# Designing an antibody Fv against MmpS5

Our target is MmpS5, from Mycobacteriaceae: GPLGSDDPEPFDPKVVTYEIFGTPGAVVDINYLDLDARTQRVNDVTLPWSITLSTTAPSALAHIVAQGNADHIGCRIIVDGELRVESVSTGVNAQTYCIEKSA

We start from this Fv, numbered sequentially along each chain: VH: QVQLQESGPGLVKPSETLSLTCAVSGYSISSFKHAGWIRQPPGKGLEWIGSIFDLGVTLYNPSLKSRVTISVDTSKNQFSLKLSSVTAADTAVYYCAGSRGVDMIFENWGQGTLVTVSS VL: QSVLTQPPSVSAAPGQKVTISCSGSSSNIGRYDVSWYQQLPGTAPKLLIYDDNKRPSGIPDRFSGSKSGTSATLGITGLQTGDEADYYCGTDDSSNPLVFGGGTKLEIK

Structure prediction before any mutation:
């Protein structure tokens, strides 16, 4: 029967989007944490790049670093549609780093 | 018990490359989320040089980035620092250090090694 | 010059308490967690406090950290002669992934 709503209210899913942007067409390497705090590596990606992750956990640690042949590179961490962190750097083989401990 | 040990020449001539190795024992270097180098000129404070994250991506202090390379050799359980075009201002105790978390903090430190830049 | 400002020295008698300040800005302490390191004479730094106020295993609870606005404070109670050391704060900055304060020498008199 239609009894599924008696359970405790579920957590709203936590949605985290990582974005890496910068020099159009630059090729970079990326390390990011998934929402189980495991490191994921993506090599030789062309900017711009993004990934969206979700979890039922009430919070998560979000972290991303990127570096490559860009003359400017930036990162964003977006949590449940809200921009939480943005960083931009410039220079030869630029690097970027973003962390949000309360995702 | 994790131990980190710096090694390399204690004296480097101006304009040359400072090269140090950090040997990690009691622990696999792959268990660190990042590892890096911090220096301290005699009688002065700490300056972060740079870090390498567990799959090879590096972050460097922007003031040093053009002269710094950090690399890892997992088969030897070691990571290294090269700092090019040194001057007397690069004279310092150099520490290697590591962290099991992604935060820019360091739980495990080597004992430090003095490198003097002098003609 | 360091972007994080610490007093050059503080002093207190054994058994007393002391605080060490670290003043920054909205681009560092105001946005990012603060860590503290102890450096005993002739030794490497040791992590005392992370995430503003948490202690690694093995650090006694007489060491505490706090943050308000763009300033952080290390507190040490029950001072012992073995606490005589240099103390450094550290945090992210919007222009540098890790910056340290200039250090504070604690003297026990």
């Amino acid at each position: 029967g239609p009894l599924g709503s008696d359970d405790p209210e579920p957590f709203d899913p936590k949605v985290v989007t990582y974005e890496i942007f910068g020099t159009p067409g630059a090729v970079v390497d990326i390390n990011y944490l998934d929402l189980d705090a495991r490191t994921q590596r993506v090599n030789d990606v062309t900017l711009p790049w993004s990934i969206t992750l979700s979890t039922t956990a009430p919070s998560a640690l979000a972290h991303i670093v990127a570096q490559g042949n860009a003359d400017h590179i930036g990162c964003r961490i977006i949590v449940d549609g809200e921009l939480r962190v943005e960083s931009v750097s410039t220079g030869v083989n630029a690097q970027t780093y973003c962390i949000e401990k309360s995702a | 018990q994790v131990q980190l040990q710096e090694s390399g020449p204690g004296l480097v001539k101006p304009s040359e490359t400072l090269s140090l190795t950090c040997a990690v024992s009691g622990y696999s270097i792959s268990s660190f989320k990042h590892a890096g180098w911090i220096r301290q000129p005699p009688g002065k404070g700490l300056e972060w040089i740079g870090s390498i994250f567990d799959l090879g991506v590096t972050l460097y202090n922007p003031s040093l980035k053009s002269r710094v390379t950090i690399s890892v050799d997992t088969s030897k359980n070691q990571f290294s620092l090269k700092l090019s075009s040194v001057t007397a201002a690069d004279t310092a105790v150099y520490y290697c250090a590591g962290s099991r978390g992604v935060d820019m903090i360091f739980e495990n430190w080597g004992q430090g090694t003095l490198v003097t830049v002098s003609s | 010059q360091s972007v994080l400002t610490q007093p050059p020295s503080v002093s207190a008698a054994p058994g007393q308490k002391v605080t060490i300040s670290c003043s920054g800005s909205s681009s560092n302490i105001g946005r990012y967690d603060v860590s503290w390191y102890q450096q005993l004479p002739g030794t490497a730094p040791k992590l005392l406090i992370y995430d503003d106020n948490k202690r690694p295993s093995g650090i006694p609870d007489r060491f505490s950290g706090s943050k308000s606005g763009t300033s952080a404070t290390l507190g040490i109670t029950g001072l012992q002669t073995g606490d005589e050391a240099d103390y450094y704060c550290g945090t992210d900055d919007s222009s540098n992934p890790l910056v340290f304060g200039g250090g504070t020498k604690l003297e026990i008199k």

Every structure and outcome here is a prediction, with no experimental measurement behind it.

## The heavy-chain loops and the charges around target K101

Our first trial pairs two heavy-chain mutations, L to Y at position 55 and D to F at position 103. Per the model, they probably impair recognition severely compared with the reference, our best design so far. Heavy-chain L55 rests against target T39, Q40 and R41, while heavy-chain D103 forms a salt bridge with target K101. The variant cannot be placed reliably, so added bulk and lost charge both remain suspects.

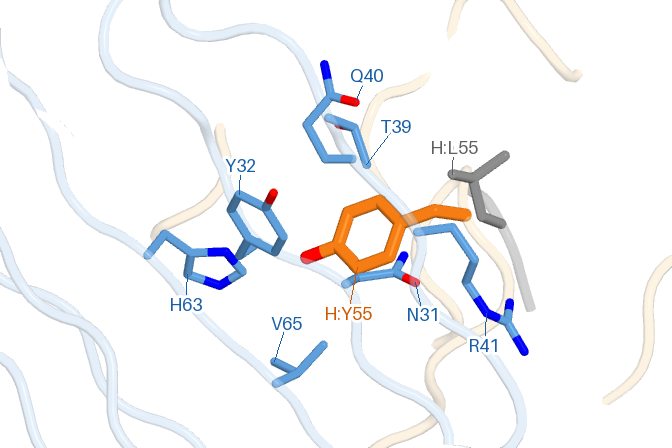
Heavy-chain L to Y at position 55, overlaid on the earlier pose, with the old side chain gray, the new one orange and target residues, including T39, Q40 and R41, blue. Each close-up shows one of several predicted models, with close polar atoms joined by dashes; a bond that most other predictions lack is treated as absent in the text.

Next come heavy-chain F to L at position 53 and Y to D at position 60. From what the model says, they likely diminish binding greatly. In the reference, the ring of heavy-chain F53 lies on target H63 and V65, and heavy-chain Y60 has a backbone hydrogen bond with target Q95. Losing that ring may matter, but we have no trustworthy structure and cannot separate the mutations.

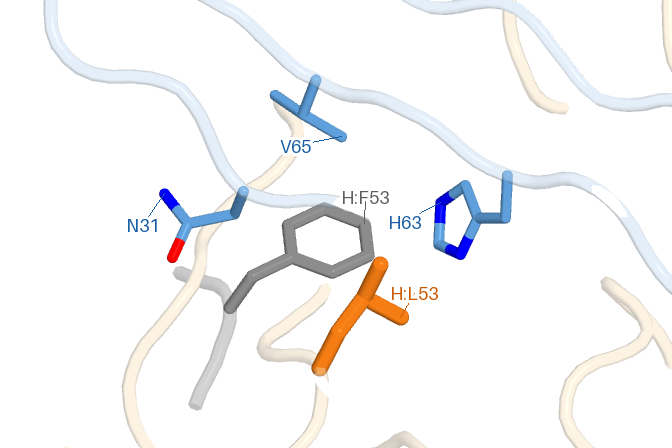
Heavy-chain F to L at position 53, beside target N31, H63 and V65.

With heavy-chain V to L at position 102 and light-chain D to W at position 92 in place, predicted binding falls sharply. Heavy-chain V102 nestles among target L33, L61 and H63, while light-chain D92 only grazes target Y97 and I99. Both replacements are larger, so crowding is plausible, although the model settles on no arrangement that could show it.

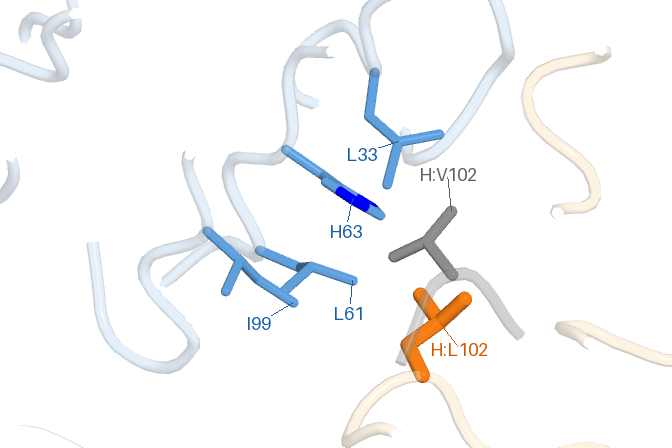
Heavy-chain V to L at position 102, among target L33, L61, H63 and I99.

The binder bearing light-chain D to N at position 51 is predicted to engage the target far less tightly than the reference does. The aspartate makes a salt bridge with target K101. Asparagine keeps roughly the same shape without the negative charge, so although the new contacts are uncertain, we can infer that the charge matters.

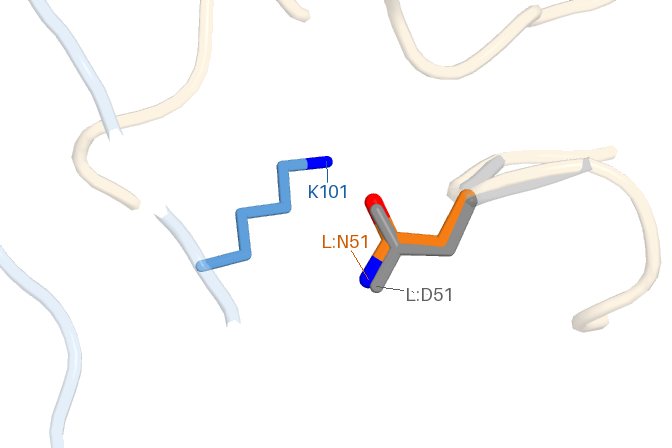
Light-chain D to N at position 51, overlaid on the earlier pose beside target K101.

Per the model, heavy-chain V to I at position 57 probably impairs recognition badly. Valine fits against target D29, I30, N31, R41, V65 and A66. Isoleucine keeps only N31 and V65, and heavy-chain L55 also loses its packing against target R41. This spot seems too snug for even one extra carbon.

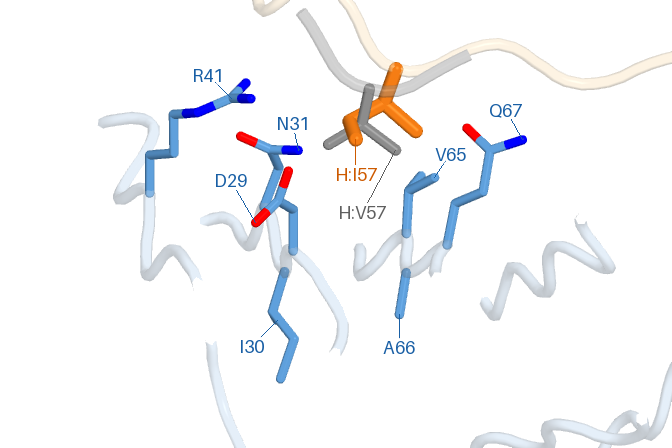
Heavy-chain V to I at position 57, with target D29, I30, N31, R41, V65 and A66.

Now take heavy-chain V to Q at position 102, which the model says likely diminishes binding by a wide margin. We get no dependable picture of the glutamine. Still, valine's partners include target L33 and L61, and a longer, polar side chain presumably suits that greasy surface poorly.

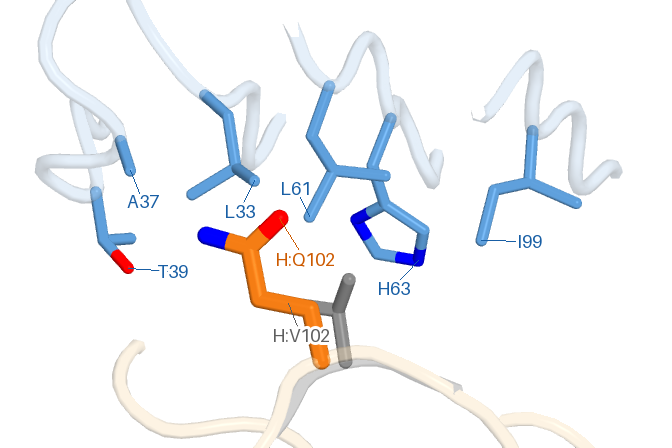
Heavy-chain V to Q at position 102, overlaid on the earlier pose near target L33, L61 and H63.

With heavy-chain D to E at position 103 and light-chain S to T at position 95 in place, predicted binding rises, and this pair becomes the reference. The longer glutamate stays acidic but lies against target K101 instead of forming the earlier salt bridge. Light-chain position 95 has no persistent contact before or after. That points toward the glutamate, though neither mutation is tested alone.

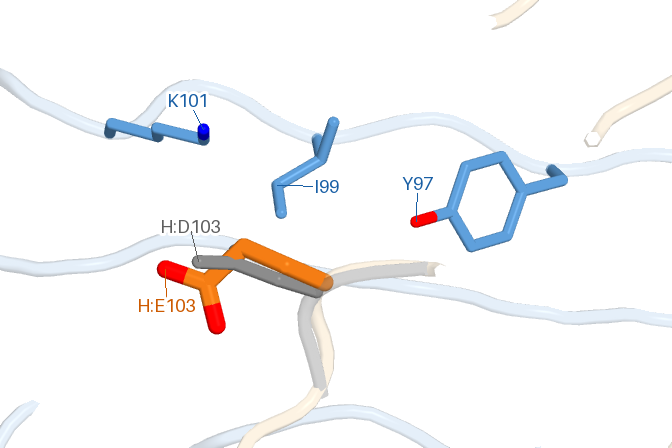
Heavy-chain D to E at position 103, near target Y97, I99 and K101.

The binder bearing heavy-chain L to V at position 55 and light-chain D to K at position 51 is expected to hold the target much more weakly than this reference. Its placement is unresolved. Valine shortens the side chain that lay along target T39 to R41, and lysine puts a positive charge where aspartate paired with target K101. Repulsion is a reasonable guess, but either mutation could contribute.

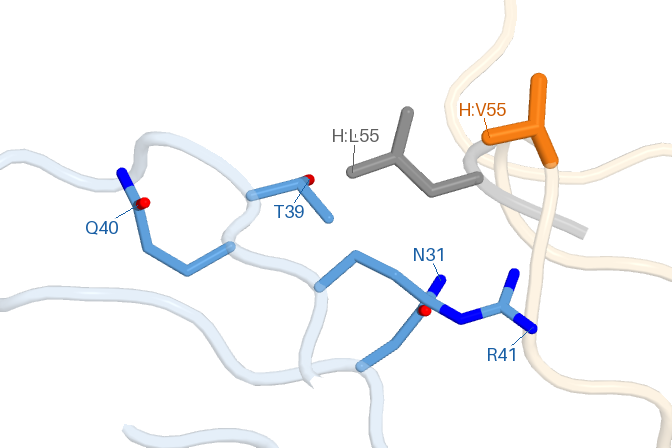
Heavy-chain L to V at position 55, overlaid on the earlier pose by target T39, Q40 and R41.

## The target strands carrying T39 and Y97

Per the model, heavy-chain K to Y at position 33 probably impairs recognition. Lysine donates a hydrogen bond to target T39, whereas tyrosine leans on target L33. Some contacts appear elsewhere, but heavy-chain L55 and V57 stop packing against target R41, and heavy-chain L59 leaves target V65. Apparently the gains do not repay those losses.

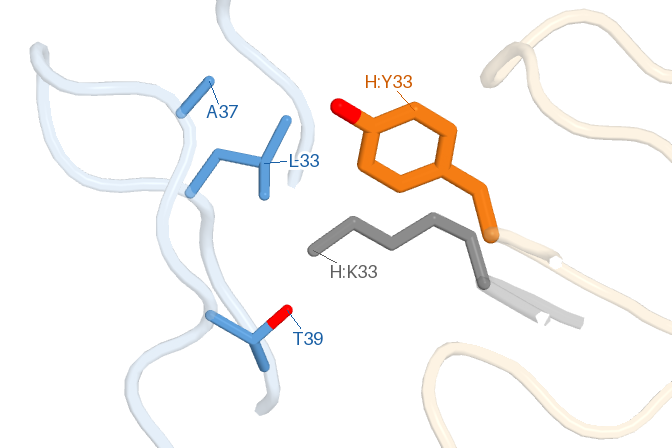
Heavy-chain K to Y at position 33, with target L33, A37 and T39.

From what the model says, light-chain D to M at position 92 likely enhances binding, and we carry it forward. Aspartate only brushes target Y97, while methionine settles against both Y97 and I99. Light-chain D93 and N96 also gain backbone hydrogen bonds with target Y97. A flexible, nonpolar side chain seems to match this hydrophobic patch better than a short, charged one.

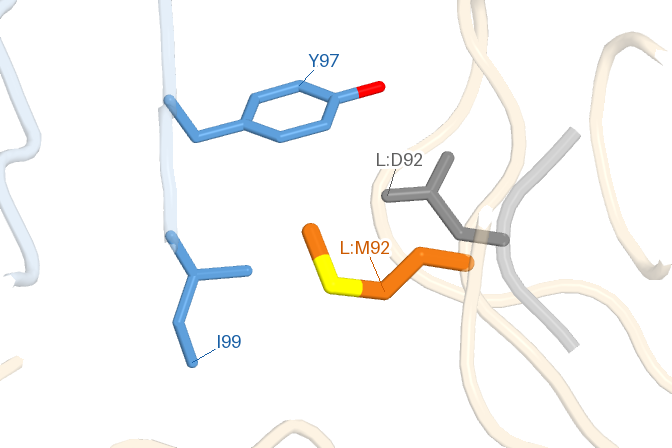
Light-chain D to M at position 92, beside target Y97 and I99.

With heavy-chain D to R at position 54 in place, computed binding drops steeply. Aspartate both touches and hydrogen-bonds to target T39, but arginine manages only a backbone bond. Heavy-chain K33 also loses its bond to target T39, and heavy-chain F53 comes off target V65. Despite new contacts elsewhere, the long, positive side chain appears to unsettle this region.

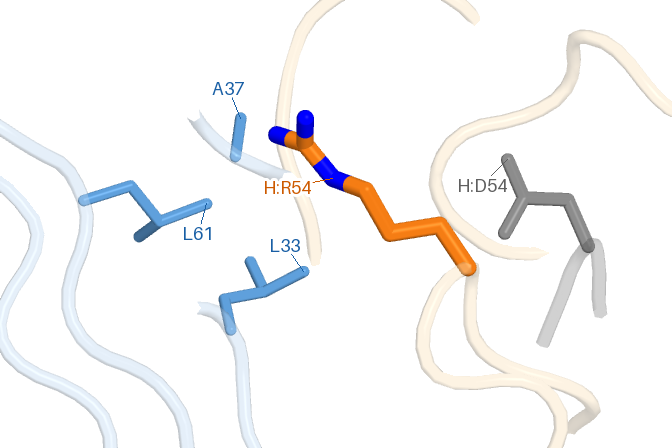
Heavy-chain D to R at position 54, with the old binder overlaid on the new pose near target L33, A37 and L61.

The binder bearing heavy-chain L to G at position 55 is predicted to engage the target more tightly than the reference, and takes its place. Leucine's contacts with target T39, Q40 and R41 disappear. In exchange, heavy-chain G55, G56 and V57 all gain backbone hydrogen bonds with target N31. Glycine allows backbone angles that other residues resist, which may let this CDR-H2 turn sit closer to the strand.

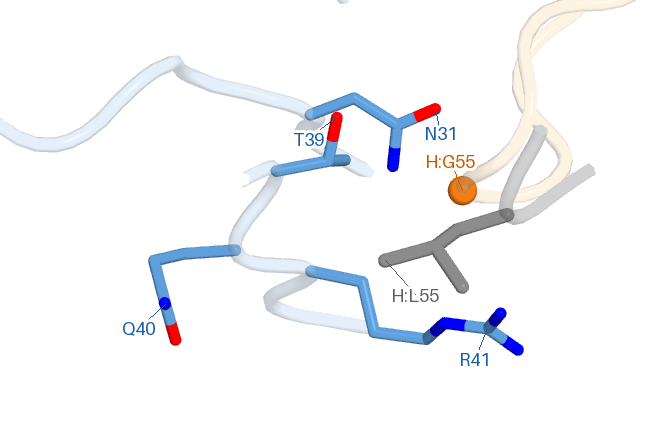
Heavy-chain L to G at position 55, with target N31, T39, Q40 and R41.

## The light-chain aspartates and heavy-chain CDR-H2

Per the model, light-chain D to Y at position 33 and D to G at position 51 together probably impair recognition severely. Both aspartates form salt bridges with target K101. Tyrosine merely rests against that lysine, glycine makes no lasting contact, and heavy-chain E103 loses its hold there too. Again, the lysine seems to need negative partners.

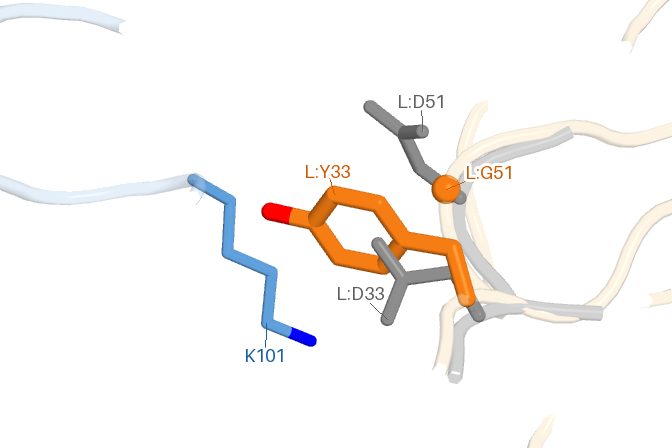
Light-chain D to Y at position 33 and D to G at position 51, around target K101.

From what the model says, heavy-chain Y to R at position 60 likely has little effect on binding, so the reference stands. The hydrogen bond with target Q95 survives, presumably because it runs through the backbone. Heavy-chain K65 slips off target Q95 and light-chain R31 loses its bond to target S87, at no evident cost.

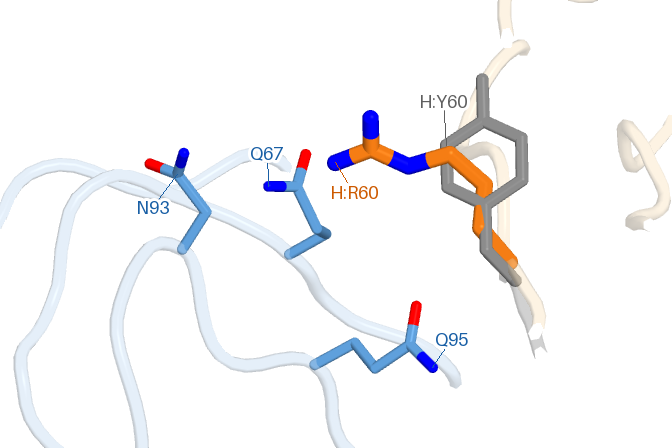
Heavy-chain Y to R at position 60, near target Q67, N93 and Q95.

With heavy-chain G to N at position 56 and light-chain T to Y at position 95 in place, predicted binding stays about level, and we keep neither. Asparagine replaces glycine's backbone bond to target N31 with hydrogen bonds to target N31 and N43, and touches target R41. Heavy-chain G55 and V57 lose their bonds to target N31, while heavy-chain D54 trades its bond to target T39 for a salt bridge with target R41. These exchanges may cancel out. Light-chain position 95 just skims target Y97 either way.

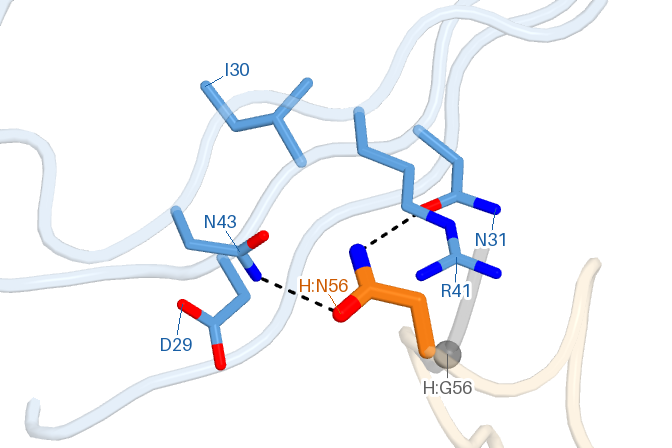
Heavy-chain G to N at position 56, with target N31, R41 and N43.

The binder bearing heavy-chain G to S at position 56 and V to M at position 57 is modelled as engaging the target far less tightly than the reference. Serine hydrogen-bonds to target N31 and R41, and methionine keeps much of valine's packing. However, the backbone bonds from heavy-chain positions 55 to 57 to target N31 vanish, and heavy-chain L59 leaves target Y97. Bulk at position 57 would echo the isoleucine result, though serine may share the blame.

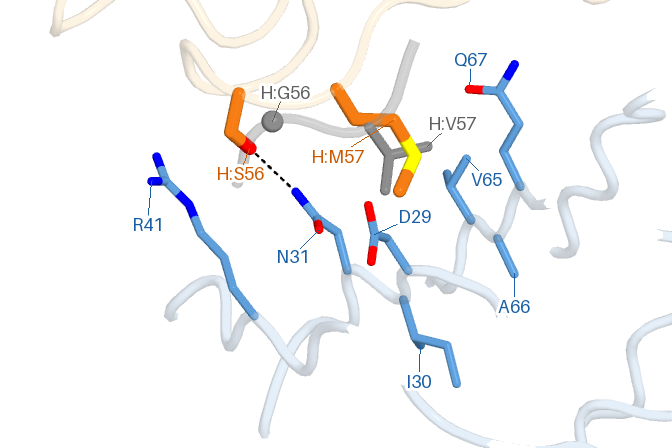
Heavy-chain G to S at position 56 and V to M at position 57, near target D29, N31, R41 and V65.

## The whole interface

Our best design carries heavy-chain G55 and E103 with light-chain M92 and T95, and is predicted to bind far better than the start: VH: QVQLQESGPGLVKPSETLSLTCAVSGYSISSFKHAGWIRQPPGKGLEWIGSIFDGGVTLYNPSLKSRVTISVDTSKNQFSLKLSSVTAADTAVYYCAGSRGVEMIFENWGQGTLVTVSS VL: QSVLTQPPSVSAAPGQKVTISCSGSSSNIGRYDVSWYQQLPGTAPKLLIYDDNKRPSGIPDRFSGSKSGTSATLGITGLQTGDEADYYCGTMDSTNPLVFGGGTKLEIK

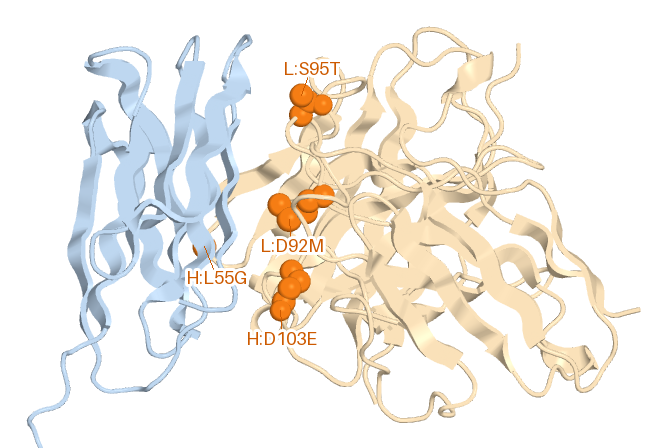
The final complex, with the target pale blue, the binder pale orange and side chains that differ from the start as orange spheres.

So what does MmpS5 want from a binder? The predictions favor a compact heavy-chain turn against target N31, with glycine at position 55 and valine at 57. They favor hydrogen-bonding partners for target T39, supplied by heavy-chain K33 and D54. Nonpolar packing comes from heavy-chain F53, L59 and V102, and from light-chain M92 on target Y97. Around target K101 they favor acids, most clearly light-chain D51, accompanied by light-chain D33 and heavy-chain E103.

The predictions argue against removing that negative charge, enlarging heavy-chain V57, making heavy-chain V102 long and polar, or placing tyrosine at heavy-chain 33 or arginine at heavy-chain 54. There seems to be more freedom at light-chain 95, and heavy-chain 60 tolerates at least arginine.